# Side-chain swaps in a minibinder against a bacterial 8-oxo-dGTP diphosphatase

Target, 8-oxo-dGTP diphosphatase: MKKIEVVAAIIFDDDKIYCARRANKGETALKWEFPGGKIEKGERPEAALVREIQEELNATISVDKYYMSVEHQYNSFFVTMHGYLCSLQEGPLKRNEHVEDKWLEISELNTLDWAEADKPIVESLIKSIQQ

Starting minibinder: MKKEKFESAQIKSAAEQKRWFEGYKSGELPAGFTAEVRVSDKGRPYLAVKRDGEVVAALAKKKEAKELLAAQ

Backbone model:
Amino acid sequence: MKKIEVVAAIIFDDDKIYCARRANKGETALKWEFPGGKIEKGERPEAALVREIQEELNATISVDKYYMSVEHQYNSFFVTMHGYLCSLQEGPLKRNEHVEDKWLEISELNTLDWAEADKPIVESLIKSIQQ
Amino acid sequence: MKKEKFESAQIKSAAEQKRWFEGYKSGELPAGFTAEVRVSDKGRPYLAVKRDGEVVAALAKKKEAKELLAAQ
């Protein structure tokens, strides 16, 4: 059983959040996600996030605050994902491998077909503005 | 709701990142820091900046990181 630990960036620009659609490969093909990736040996989570966003989106973010973690069992792997609130510092974002992207207000997040591991974060964010 | 601030240093600007790349090339890093060129799981180069056994910054500016890897 493959187990991975990843970090995910909830990137704000004003009151909109960056959403990216995965390439058509693997179990989560074409699903929407908060961008991120695996923690490399010895990396602090915020260092891993800054690196992943530079690699995948050609931009620089600041990692502002831990948000929440999700554990999920996919058919082919088990993932532990740590979501962080981030701000765009230097852009624009230019996606390398994602097939689509959108900037959405929190109220619009549930219009996308999110990967299962990302859904609890989406639900938490939507709930946060209903109070 | 309580907000927690990260305790790690973050390198937030192009100028700060450039200084780290130049410092690595010249061998002149700040006291207490080391750095090494790595290749990520996806095959992409980055400069891992280390303090106290941890990678506290991972700089993946594409042009700069590729130049360092090529100089290895």

All structures described here, and all gains, losses and neutral effects, were computed rather than measured.

## The N-terminal loop and the strands

In round 1, Q10P/R38Y/V55F/K61Y was predicted to compromise affinity severely. No reliable pose emerged. In the starting binder, loop residue Gln10 and strand residue Arg38 had hydrogen-bonded to the backbone of target Val63 and Lys41, respectively, while Val55 had paired backbone to backbone with target Gly42 and Arg44. Proline or bulky rings could have disturbed any of these.

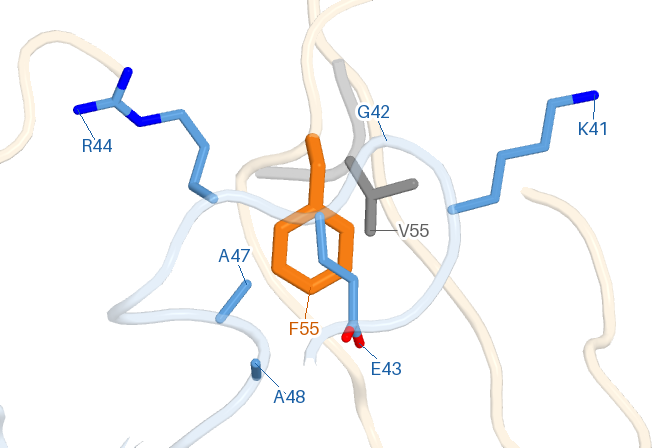
V55F laid onto the earlier pose near target Gly42, Glu43 and Arg44, with the old side chain gray, the new one orange and target residues blue. In every panel, a dashed line is a polar contact in that particular model; the text follows the consensus of the predictions, so the two can differ.

Under S8E, in round 2, the modelled interface became weaker than that of the parent, the best design so far. Binder Ser8 had rested against target Glu46, and the variant could not be placed with confidence. Repulsion between neighbouring carboxylates was a plausible cause.

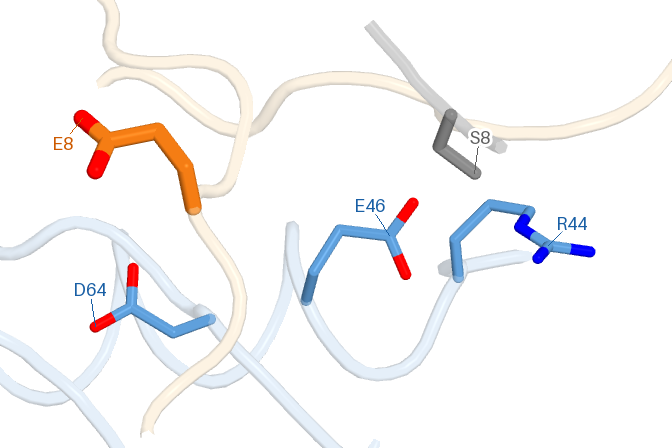
S8E laid onto the earlier pose, beside target Arg44, Glu46 and Asp64.

The round 3 variant, F6Y/R19K/F33Y/D41S, was predicted to bind more tightly, and became the parent. In the binder's N-terminal loop, Tyr6 packed against target Tyr84, whereas phenylalanine had found no stable partner. Binder Ser41 gave up the aspartate's salt bridge to target Lys38 but kept the backbone hydrogen bond to Glu40 and added a side-chain bond to it. A neutral hydroxyl may suit that acidic neighbour, although no swap was isolated. Binder positions 19 and 33 made no lasting contact before or after.

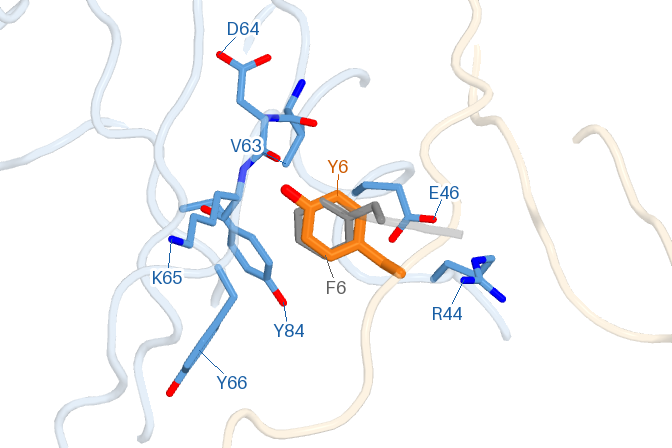
F6Y among target residues including Glu46, Tyr66 and Tyr84.

With Q10M/A14I/A60I/K62P, round 4 gave far looser predicted binding. No dependable pose was found. Methionine could not reproduce the hydrogen bond from binder Gln10 to target Val63. The isoleucines added bulk where the binder's backbone had bonded to target Glu90 and Gln54, and proline may have strained helix 2.

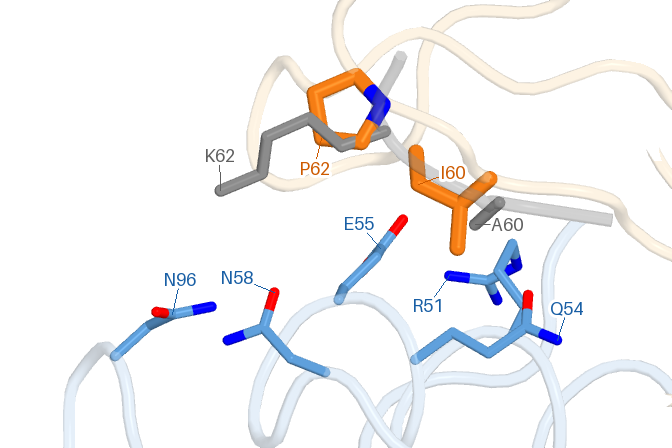
A60I and K62P near target Arg51, Gln54, Glu55 and Asn58.

## Strand 2 and the surrounding loops and helix

In round 5, Y46F reduced predicted affinity. Either ring at this strand 2 position lay against target Arg51, so the contacts did not explain the loss. The tyrosine hydroxyl may simply be better suited to such charged surroundings.

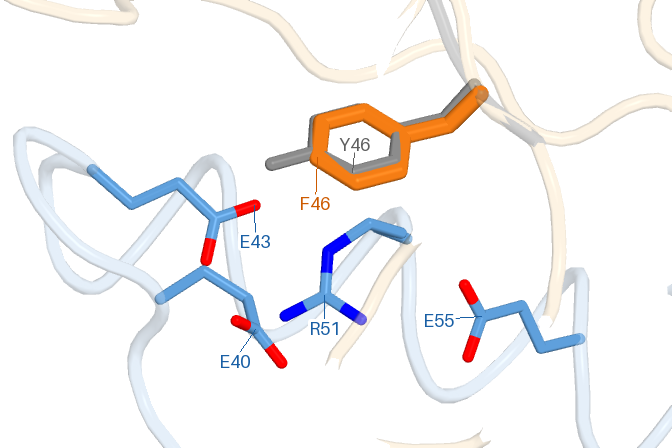
Y46F beside target Glu40, Glu43, Arg51 and Glu55.

Under Q10E, in round 6, the computed interface weakened. Binder Gln10 had packed against target Glu46 and Val63 and hydrogen-bonded to the Val63 backbone, but glutamate held none of these contacts. The two side chains are nearly the same shape, which pointed to the lost amide donor or to repulsion from Glu46.

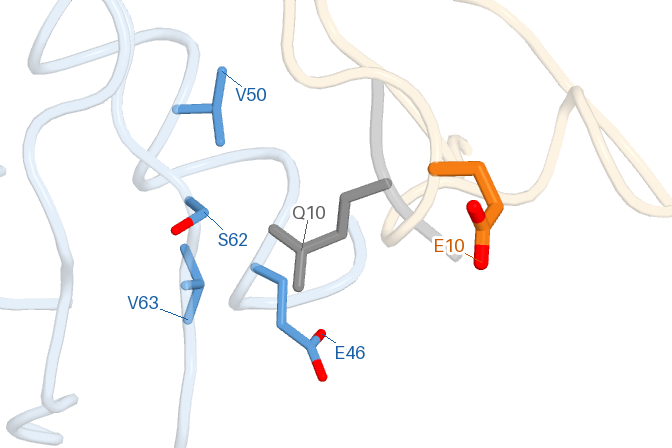
Q10E near target Glu46, Val50, Ser62 and Val63.

The R44Y variant of round 7 was predicted to bind more tightly than the parent, and replaced it. On strand 2, binder Arg44 had formed a salt bridge with target Glu97 and a hydrogen bond to the Glu55 backbone. Tyrosine gave these up, still packed against Glu55 and hydrogen-bonded to Glu97. Binder Lys62 also gained hydrogen bonds to target Gln54, Glu55 and Asn58, while Gln10 stopped packing against target Val63. A rigid ring with a polar tip apparently fitted better than a flexible positive charge, despite the acidic site.

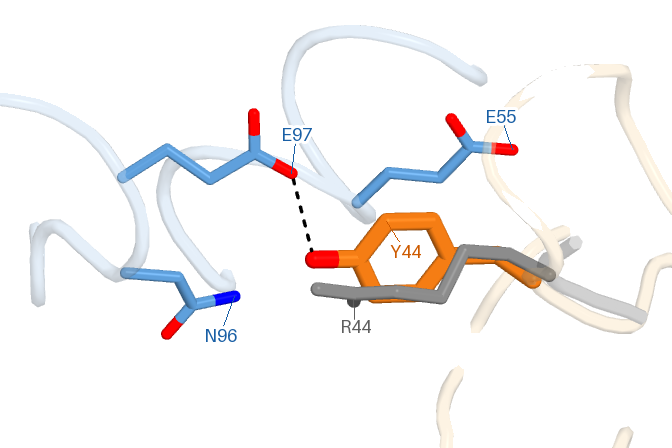
R44Y beside target Glu55, Asn96 and Glu97.

For S8F/A9L/A57V/A60L, in round 8, the prediction was much looser binding. The model gave no trustworthy pose. Every swap enlarged a small residue, including binder Ala60, which had sat against target Arg51 with its backbone bonded to Gln54. Crowding was a reasonable inference, but its source was unresolved.

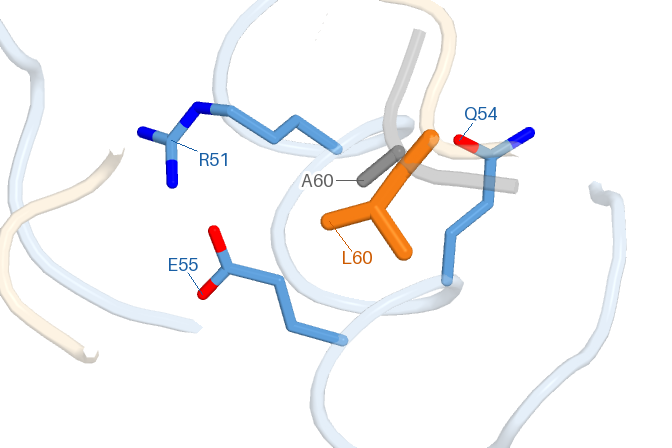
A60L near target Arg51, Gln54 and Glu55.

In round 9, E64Y boosted predicted affinity and was carried forward. Neither side chain at this helix 2 position made steady contact with the target. Elsewhere, binder Gln10 again packed against target Val63, Lys61 packed against Asn58, and Gln17 switched its hydrogen bond from Gln54 to Glu90, while Lys62 lost its bonds to Gln54 and Asn58. The benefit seemed indirect, perhaps reflecting a reseated helix or less negative charge near an acidic surface.

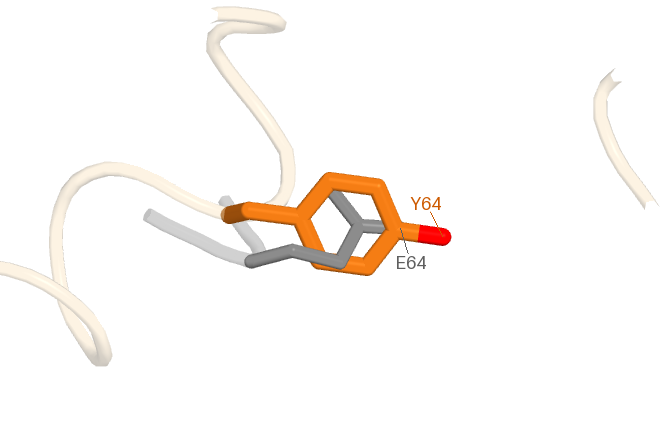
E64Y, with no target residue close enough to be drawn.

## The acidic patch around target Glu55 and Glu97

Under A14Q/S40Q/Y44N/V56R, in round 10, the modelled interface became far weaker. No convincing pose remained. Binder Ser40 had hydrogen-bonded to target Glu55, and Tyr44 had covered Glu55 and Glu97, an area probably too broad for asparagine. The V56R swap also put a positive charge where valine had touched target Arg44. Any of these could have contributed.

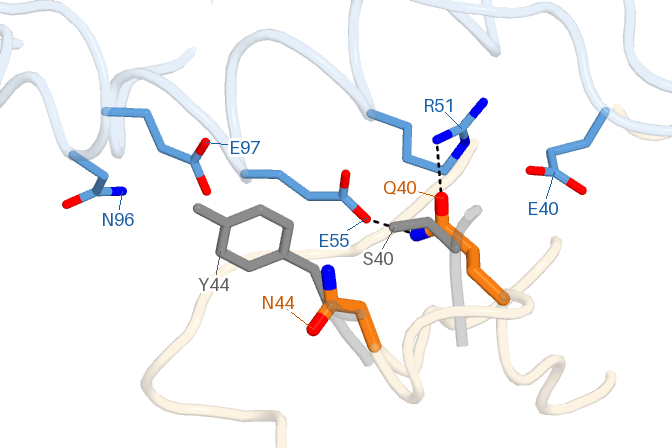
S40Q and Y44N near target Glu40, Arg51, Glu55 and Glu97.

The round 11 variant, K3V/K42A/Y44H/K61T, was predicted to bind much less tightly than the parent. Alanine erased the salt bridges from binder loop residue Lys42 to target Glu52, Glu56 and Glu97. Binder His44 engaged Glu55 but no longer Glu97, and Thr61 kept contact with target Gln54 while losing Asn58 and the Glu90 salt bridge. A new bridge from binder Glu7 to target Arg44 evidently did not compensate for the combined losses.

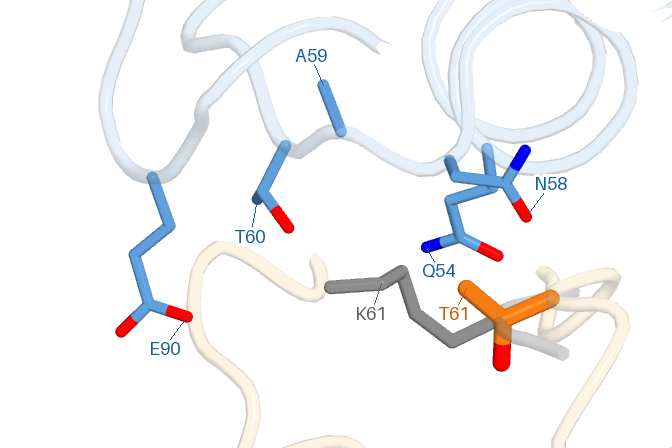
K61T near target Gln54, Asn58 and Glu90.

With Y6F/S41D/Y44R/Y64E, round 12 gave far looser predicted binding. All four swaps restored starting residues. Binder Phe6 lost the contact that tyrosine had by then made with target Glu46, and Arg44 touched Glu55 but not Glu97. Binder Asp41 recovered its salt bridge to target Lys38 at the cost of the side-chain bond to Glu40. The result supported the earlier swaps as a group.

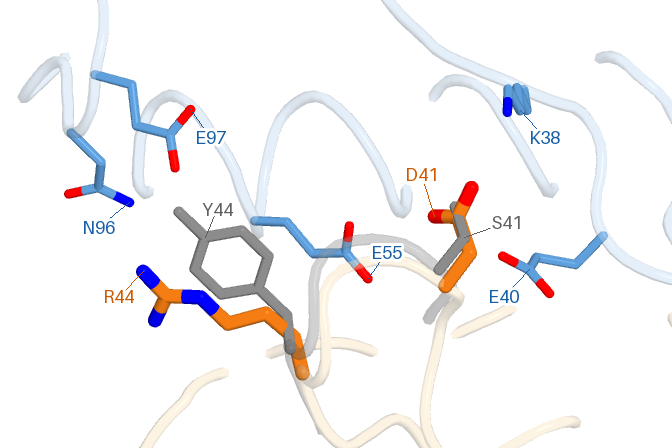
Y44R and S41D near target Lys38, Glu40, Glu55 and Glu97.

In round 13, Y44R alone sharply compromised predicted affinity. Arginine packed against target Glu55 and Glu97 and formed a salt bridge with the latter. However, binder Ser40 lost its bond to Glu55, and the side chains of Gln17 and Lys61 let go of target Glu90. Together with round 7, this suggested that tyrosine supported the wider interface better than arginine did.

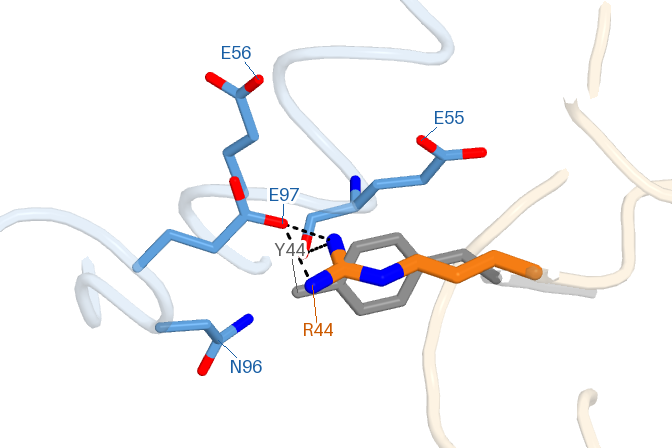
Y44R beside target Glu55, Glu56, Asn96 and Glu97.

## Strand 3 and the approach to helix 2

Under E54K, in round 14, the computed interface became neither appreciably stronger nor weaker, and the parent was kept. On strand 3, binder Glu54 had both packed against target Arg44 and formed a salt bridge with it. Lysine retained only the packing. Since even charge reversal was tolerated, the bridge probably contributed little.

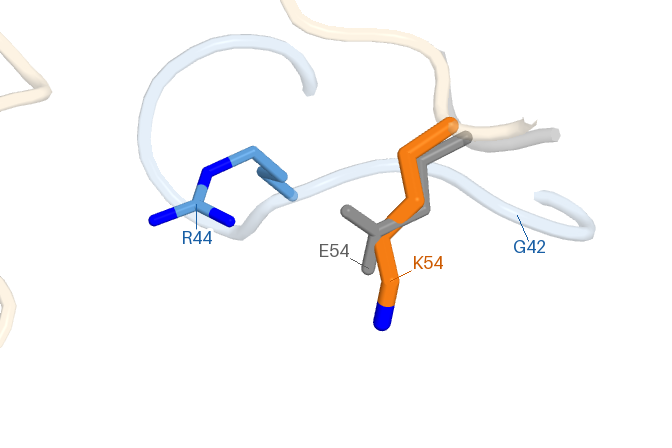
E54K beside target Gly42 and Arg44.

The round 15 variant, E54Q/A57D/L59K/K62E, was predicted to bind far less tightly than the parent. The pose shifted, and binder Gln10 and Lys12 came away from target Val63 and Ser62. Glutamate at binder position 62 lost the lysine's contacts with target Asn58 and Asn96, while Asp57 and Lys59 only grazed the target. Given round 14, E54Q was an unlikely main cause.

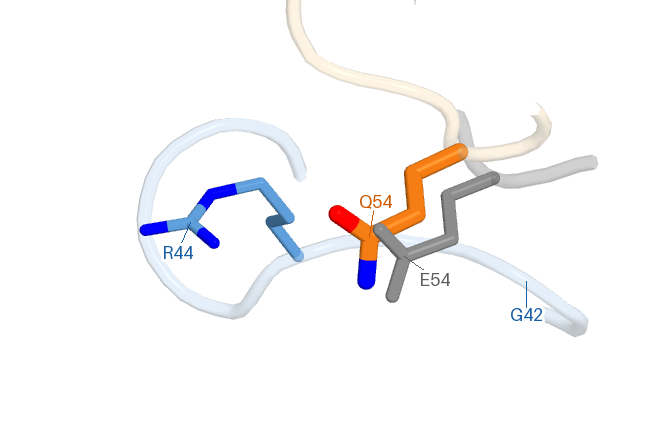
E54Q beside target Gly42 and Arg44.

For Q17F/Y44R/E54K/K62E, in round 16, the prediction was much looser binding. In helix 1, phenylalanine could not keep the hydrogen bonds from binder Gln17 to target Thr60 and Glu90. Binder Arg44 missed target Glu97, and Glu62 only brushed Asn58, Lys94 and Asn96. Because Y44R had been costly by itself, the share of the other swaps was uncertain.

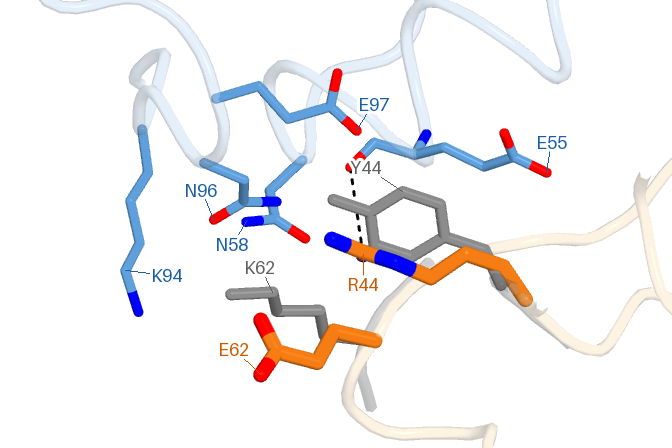
Y44R and K62E near target Glu55, Asn58, Lys94, Asn96 and Glu97.

In round 17, Y6W/A14G/Y44L/E54Q greatly lowered predicted affinity. Binder Leu44 still lay against target Glu55 but had no polar tip for Glu97, and Trp6 lost the contact with target Glu46. Binder Gln54 kept its packing without the salt bridge. Hydrophobic bulk seemed a poor substitute for the tyrosines, although Gly14 may also have loosened helix 1.

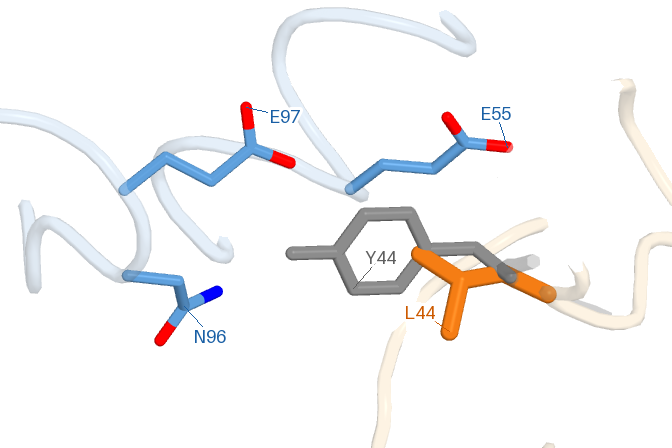
Y44L beside target Glu55, Asn96 and Glu97.

Under M1R/Q17V/Y44K/A58F, in round 18, the modelled interface became far weaker. The binder could not be reliably positioned. Binder Met1 had touched target Tyr66, and Ala58 had nestled against target Arg51, where phenylalanine may not fit. The hydrogen-bonding amide of Gln17 and the ring of Tyr44 were removed as well, so no single cause could be assigned.

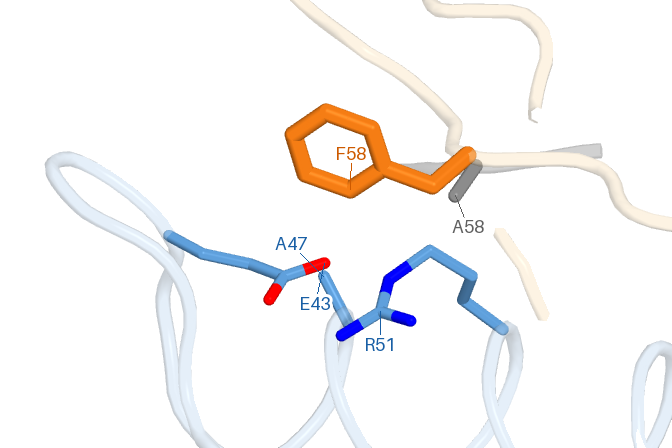
A58F near target Glu43, Ala47 and Arg51.

The A60P variant of round 19 was predicted to bind far less tightly than the parent. It yielded no credible pose. In the loop after strand 3, the backbone of binder Ala60 had hydrogen-bonded to target Gln54. Proline lacks an amide hydrogen and restricts the backbone, and either property could have disrupted that arrangement.

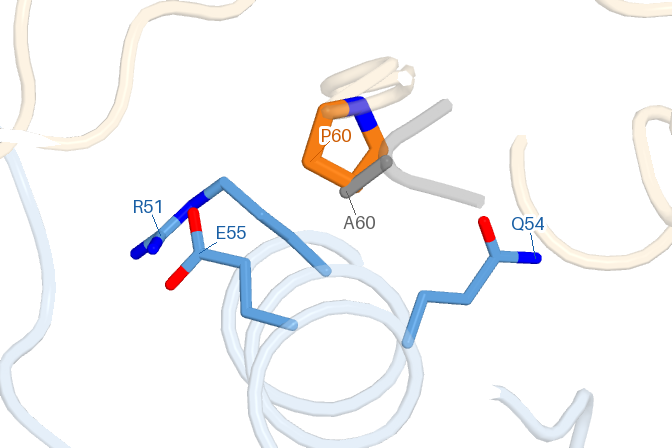
A60P near target Arg51, Gln54 and Glu55.

## The interface as a whole

The best design was the round 9 variant, carrying F6Y/R19K/F33Y/D41S/R44Y/E64Y. It had a confidently modelled interface and was predicted to bind far better than the starting design.

Final minibinder: MKKEKYESAQIKSAAEQKKWFEGYKSGELPAGYTAEVRVSSKGYPYLAVKRDGEVVAALAKKKYAKELLAAQ

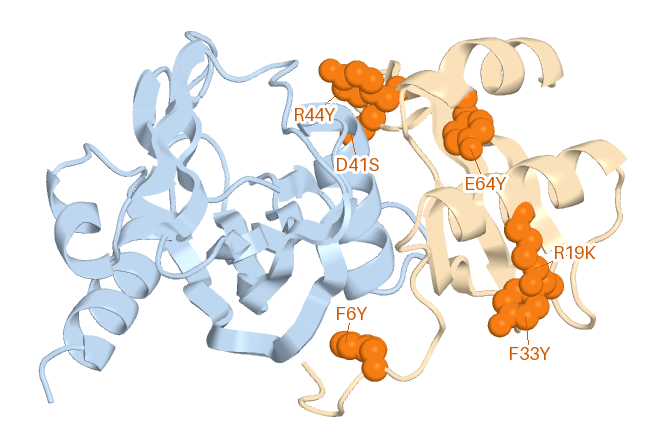
The final complex, with the target pale blue, the binder pale orange and side chains that differ from the start shown as orange spheres.

The predictions favored a binder that met this acidic surface with well-placed polar groups. Single swaps gave the clearest preferences: tyrosine over arginine at binder position 44, across target Glu55 and Glu97; tyrosine over phenylalanine at 46, against target Arg51; and glutamine over glutamate at 10, bonded to the target Val63 backbone. Tyrosine also outperformed glutamate at 64 without steady contact, whereas position 54 accepted either charge.

Other features were supported only by the modelled contacts and by combined swaps. Binder Val55 paired with the backbone of target Gly42 and Arg44, and the Ser40 and Ser41 hydroxyls met target Glu55 and Glu40. Binder Lys42 bridged target Glu52, Glu56 and Glu97, Gln17 and Lys61 engaged target Glu90, and Lys62 reached target Asn58 and Asn96.

The predictions disfavored acidic residues at binder positions 8 and 10, near target Glu46, and proline at 60. Less certainly, they argued against glutamate at 62 and against enlarging the alanines at 58 and 60, which lay close to the target helix bearing Arg51 and Gln54.